The target was a colicin D immunity protein domain-containing protein from Clostridia.

Target sequence: MDGIKFKKEILNQIRRYLKGEITKEEYYDIAEPFYSEYADCCNDEIFKNKFFETVVNACIYYIDEPGLTPEIKEKEFYKELNYAYKELEKLK

Starting nanobody, numbered sequentially rather than by an antibody scheme: QLQLVESGGGLVQAGGSLRLSCTASGRAAYMGWFRQGPGKEREFVARINYGGTKTYYADSVKGRFTISRDNAKNTLYLQMNSLKSEDTAVYYCAATNRFRGFFDEESLSWGKGTRVTVSS

All structures and binding outcomes were computed predictions, not measurements.

The first candidate, edited by A29W, was predicted to bind less strongly than the starting design. The binder's A29 had rested against target F52, whereas the tryptophan variant could not be placed reliably, suggesting too little room for an indole ring. The starting design remained the template, the best design so far and the basis for further edits.

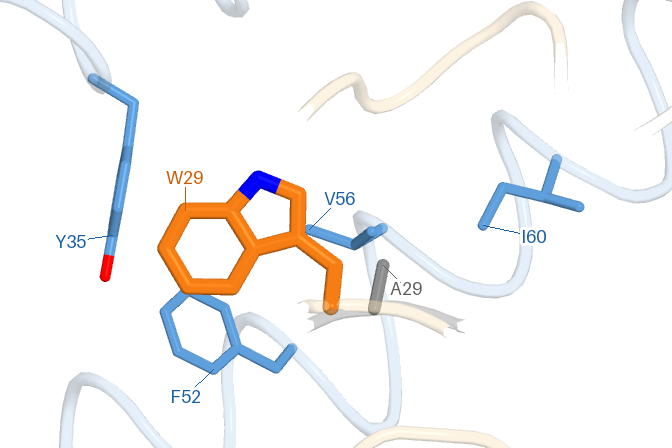
A29W is shown with the old side chain in gray, the new in orange, and target Y35, F52, V56 and I60 in blue. Each close-up shows one of several predicted models, with close polar atoms joined by dashes; the description keeps to bonds found in a majority of the models.

Introducing N49G and R98S together gave much tighter predicted binding. Binder N49 had grazed target N57 and Y61, and glycine grazed only N57. Binder R98 had packed against target E32 and formed a salt bridge with it, while serine merely brushed E32 and I60. Elsewhere, binder Y30 gained packing and a hydrogen bond to the backbone of target N57, and binder R27 lost its salt bridge to target E45. The smaller residues may have let the nanobody seat better, although neither edit could be credited alone. Both entered the template.

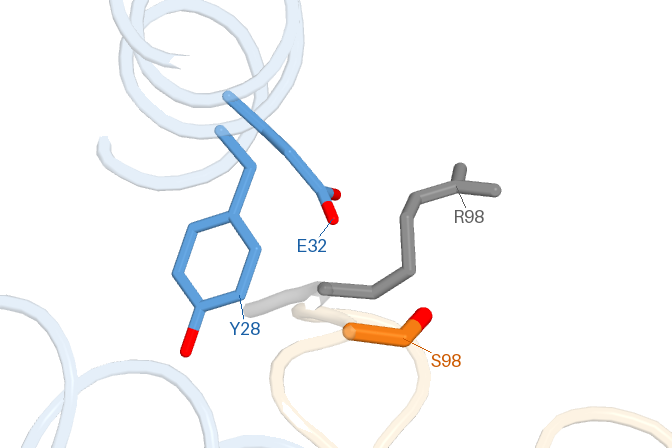
R98S is shown near target Y28 and E32.

As a result of S98Y and F99Y, predicted affinity fell sharply. Binder S98 had made only light contact, but F99 had nestled among target Y28, A31, E32, V56 and C59. No dependable pose emerged for the pair of tyrosines. Crowding at 98 or a hydroxyl in a largely nonpolar pocket could have been responsible, and neither edit was kept.

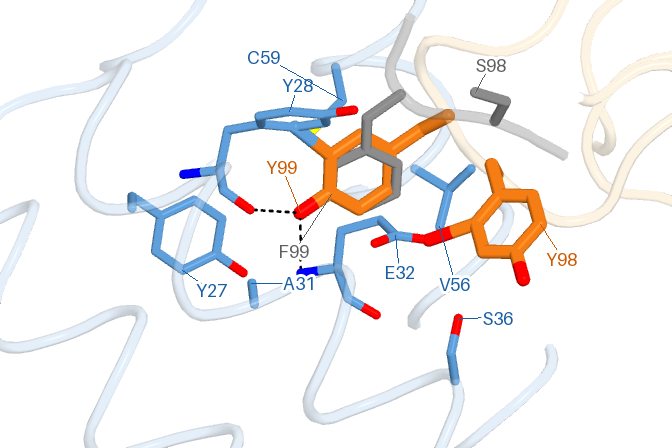
S98Y and F99Y are shown among target Y28, A31, E32, V56 and C59.

The Y50F variant, modelled with the target, was seemingly a weaker binder and was set aside. Like tyrosine, phenylalanine lay against target F52 and E53 and hydrogen-bonded through its backbone to N57, so local contacts did not explain the decline. Farther away, binder Y30 lost its bond to target N57, and binder F99 its packing against target Y28.

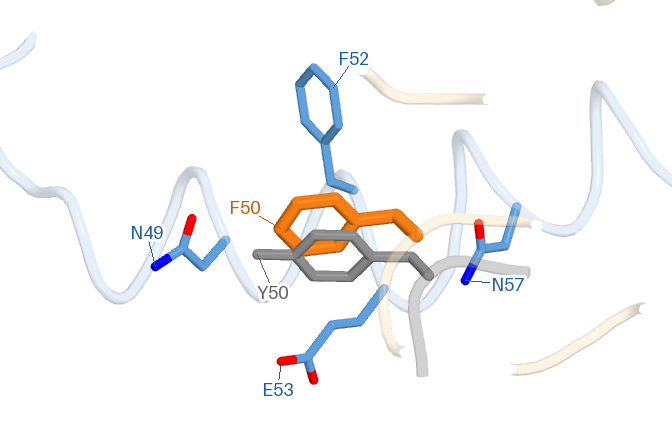
Y50F is shown with target N49, F52, E53 and N57.

The binder was next changed by T53Q, and enhanced binding was predicted to follow. Neither residue touched the target consistently, and the backbone bond from binder Y50 to target N57 disappeared, leaving the gain unexplained. Q53 joined G49 and S98 in the template.

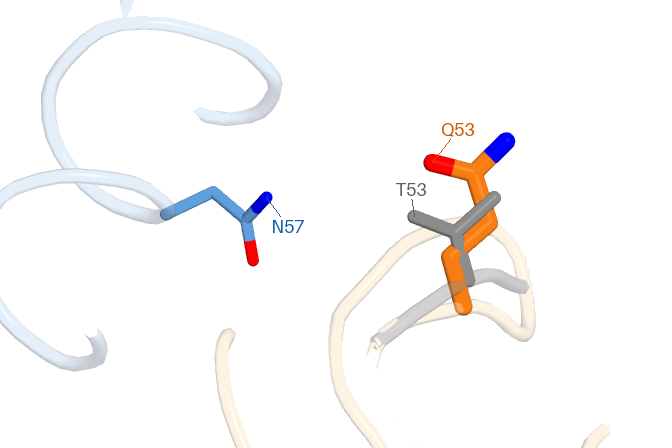
T53Q is shown with target N57.

In the modelled complex, S98L was a strongly affinity-reducing edit and was rejected. Serine had skimmed target E32 and I60, whereas leucine skimmed only E32. Binder Y30 lost its hold on target N57, as did binder Y56 on target P66, suggesting that leucine disturbed the wider fit without adding useful packing.

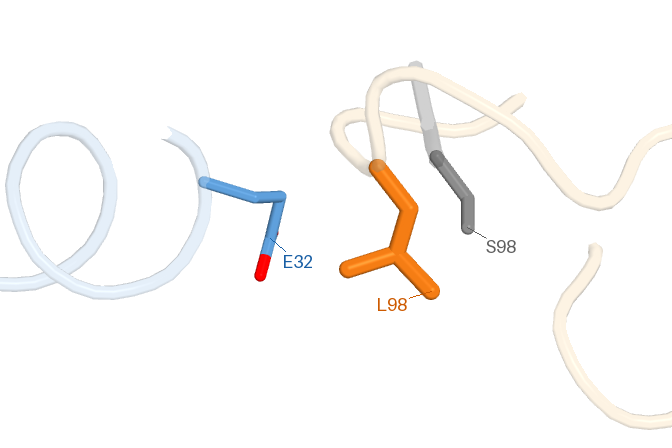
S98L is shown beside target E32.

Edited by S98Y and F102T, the binder was expected to bind far less strongly. Y98 packed against target E32, but threonine gave up the faint contacts of binder F102 with target I60 and D64. The nanobody shifted, separating its A29 from target F52 and its Y30 from target N57. The new packing apparently did not compensate, and the template stood.

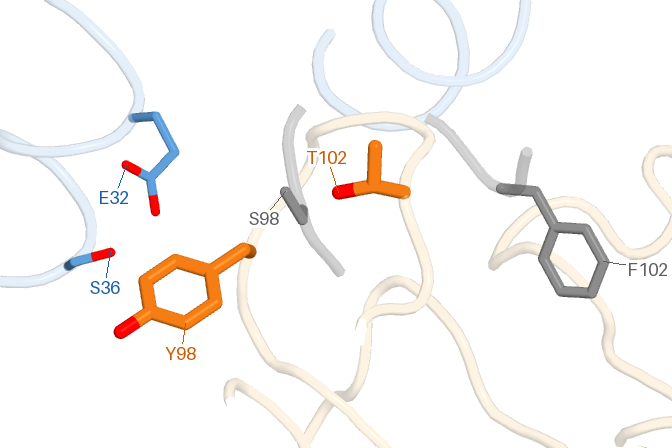
S98Y and F102T are shown with target E32 and S36.

When Y50W was introduced, the prediction was tighter binding. Tyrosine had contacted target F52 and E53, while tryptophan packed against F52 alone. Its broader ring may have matched that aromatic surface better than either tyrosine or phenylalanine, although no new contact accounted for the gain. W50 was carried forward.

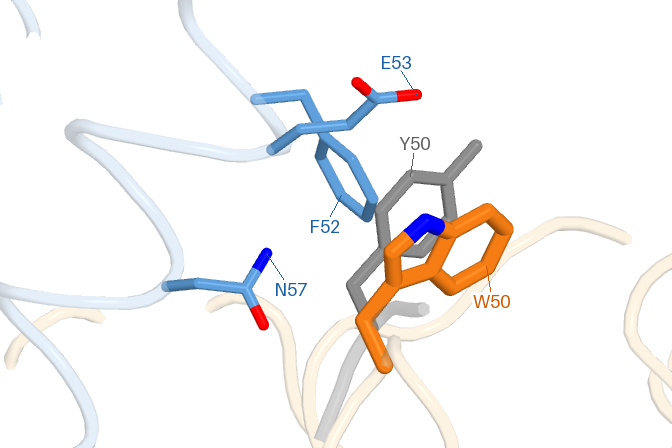
Y50W is shown with target F52, E53 and N57.

With R47H, computed affinity decreased greatly. The arginine's salt bridge to target E65 became a hydrogen bond, and binder Y30 and F102 lost their bonds to target N57 and D64, respectively. Histidine, shorter and mostly uncharged, was probably a poor partner for the carboxylate, and R47 stayed.

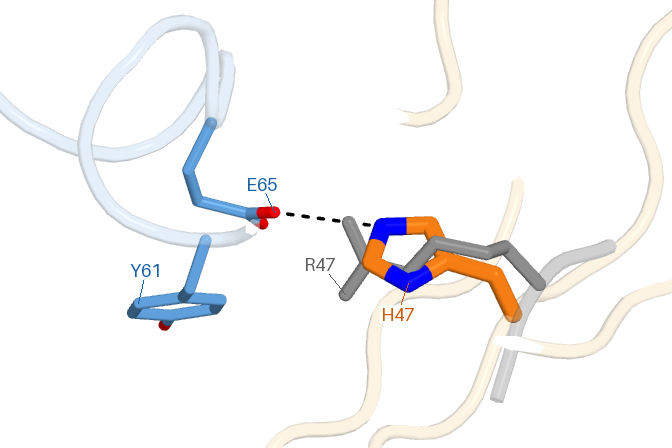
R47H is shown near target Y61 and E65.

The candidate carrying K54T and T96R appeared, as modelled, to be a much weaker binder. In the template, K54 had leaned on target Y61 and T96 had just reached target I60. The variant had no trustworthy pose, so lost packing could not be distinguished from the cost of a bulky charge near a nonpolar residue. Both edits were dropped.

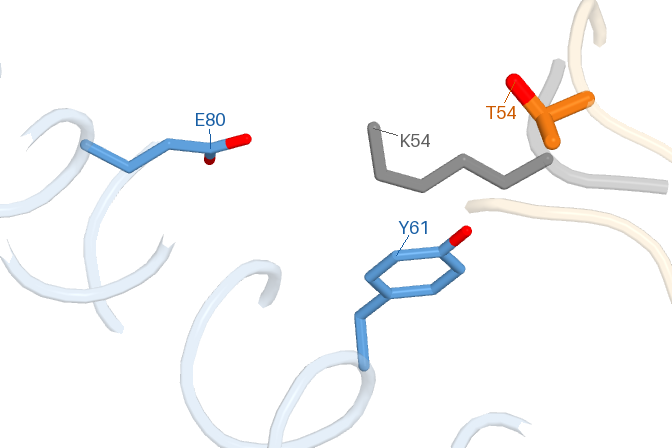
K54T is laid onto the template's pose, with target Y61 and E80.

The edit S98V was followed by a severe predicted impairment of binding and was discarded. Serine's glancing contacts with target E32 and I60 gave way to an uncertain placement of the whole binder. Even a modest branched, nonpolar side chain thus seemed unsuitable here.

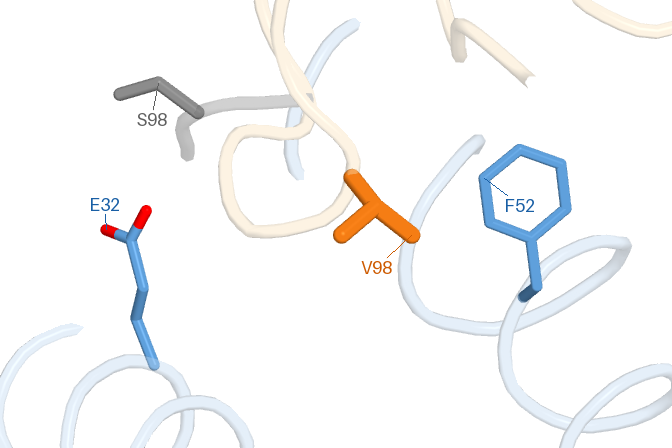
S98V is laid onto the template's pose, with target E32 and F52.

Together, R27K and Y56F were computed to be roughly affinity-neutral. Lysine preserved the hydrogen bond to target N49 and packing against F52, while phenylalanine preserved packing against target P66. Neither the guanidinium group nor the hydroxyl appeared essential, but without a gain the template was unchanged.

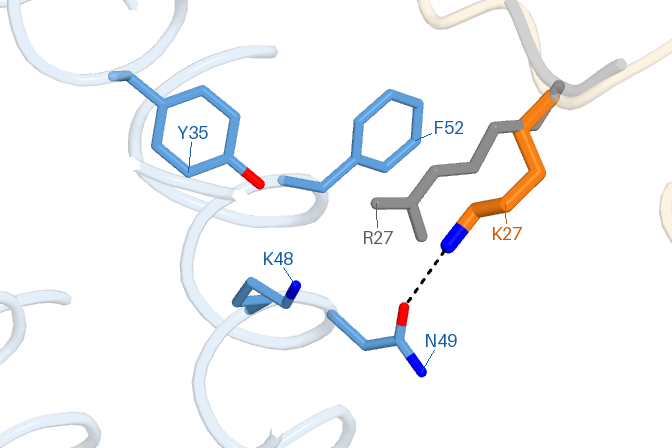
R27K is shown with target Y35, K48, N49 and F52.

Once edited by R47S, the nanobody was predicted to bind much more weakly. The template's R47 had paired with target E65, and with serine no convincing complex was found. As with histidine, this pointed to a need for reach and positive charge, and arginine was retained.

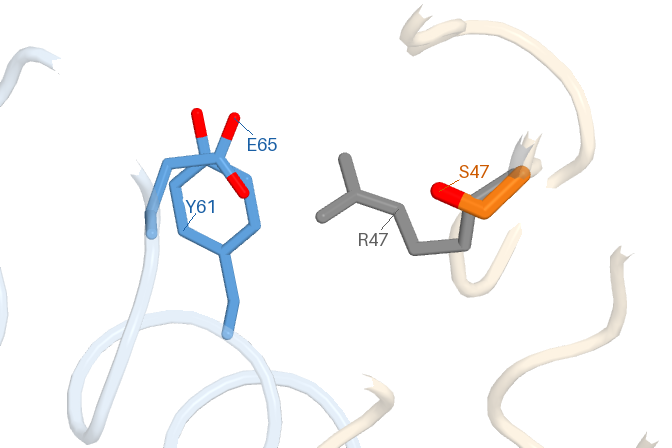
R47S is laid onto the template's pose, with target Y61 and E65.

Introducing S98G led to far looser predicted binding, and serine was kept. Although serine had scarcely met target E32 and I60, removing its side chain left no reliable pose. Small size alone was therefore insufficient. Serine may have supported a loop shape that flexible glycine and larger residues did not, though its contacts could not establish this.

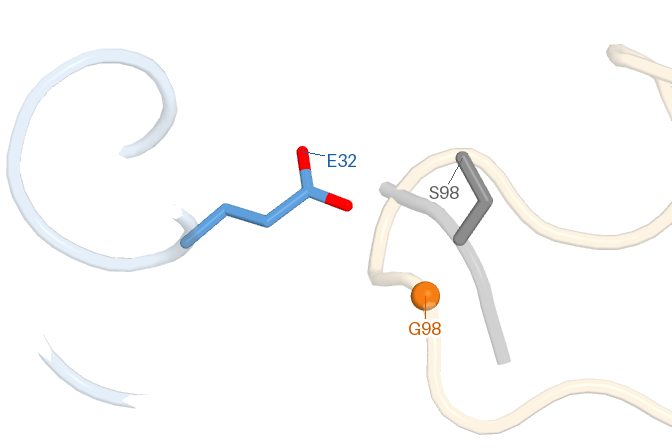
S98G is shown beside target E32.

As a result of Y30F and F102H, modelled affinity dropped steeply. Binder Y30 had hydrogen-bonded to the backbone of target N57 and packed against N57, I60 and Y61, but phenylalanine kept only I60. At binder position 102, a backbone bond to target D64 dwindled to a light touch. The pose moved and binder R47 parted from target E65. The missing hydroxyl was a plausible but unisolated cause, and neither edit was adopted.

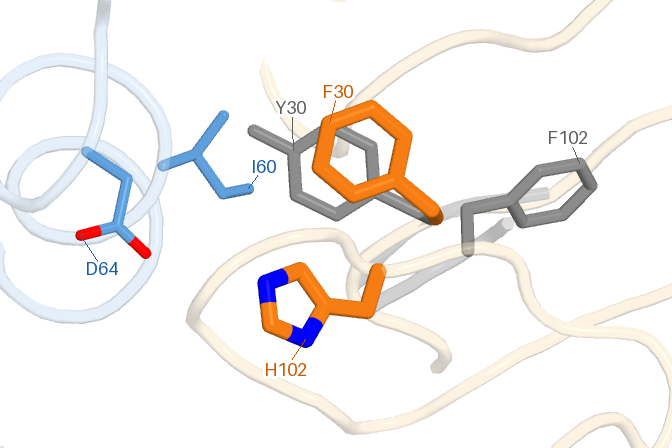
Y30F and F102H are shown with target I60 and D64, the old binder laid onto the new pose.

The Y30L and G101M variant was, by prediction, a far weaker binder. Leucine kept none of the tyrosine's steady contacts, while methionine packed against target I60 where glycine had brushed I60, I63 and D64. The binder again shifted, losing its R47 salt bridge and the packing of its A29 and Y56. Either edit might have displaced it, and both were rejected.

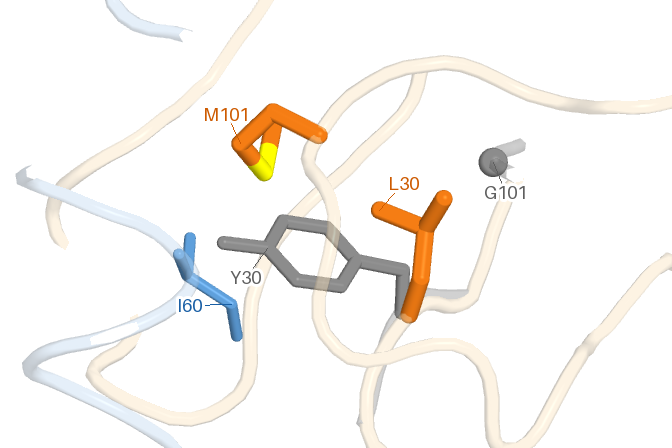
Y30L and G101M are shown with target I60, the old binder laid onto the new pose.

The best design combined N49G, Y50W, T53Q and R98S. It had a confidently modelled interface and was predicted to bind far better than the starting nanobody.

Final sequence: QLQLVESGGGLVQAGGSLRLSCTASGRAAYMGWFRQGPGKEREFVARIGWGGQKTYYADSVKGRFTISRDNAKNTLYLQMNSLKSEDTAVYYCAATNSFRGFFDEESLSWGKGTRVTVSS

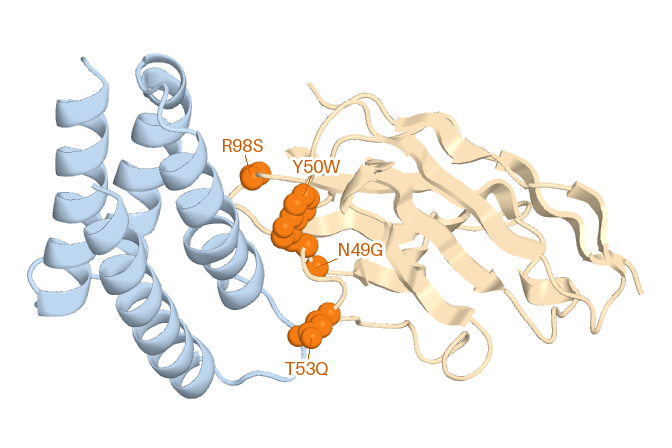
The final complex is shown with the target in pale blue, the binder in pale orange and the edited side chains as orange spheres.

The predictions favored a largely aromatic binding surface, with binder F99 in the pocket of target Y28, A31, E32, V56 and C59, and binder W50 and a small A29 against target F52. They also favored tyrosine at binder position 30, whose bond to the target N57 backbone was absent from every weaker candidate that could be posed, and a long, positive R47 opposite target E65. Binder K54 and Y56 packed against target Y61 and P66, respectively, and the backbones of binder F102 and F103 bonded to target D64. Serine at 98, introduced with glycine at 49, and glutamine at 53 were preferred despite little or no direct contact, while conservative edits at 27 and 56 were tolerated together. The predictions disfavored bulk at 29, phenylalanine at 50, and every tested replacement of R47 or S98. Nor did they reward a salt bridge from binder R27 to target E45, which appeared only in designs with weaker predicted binding.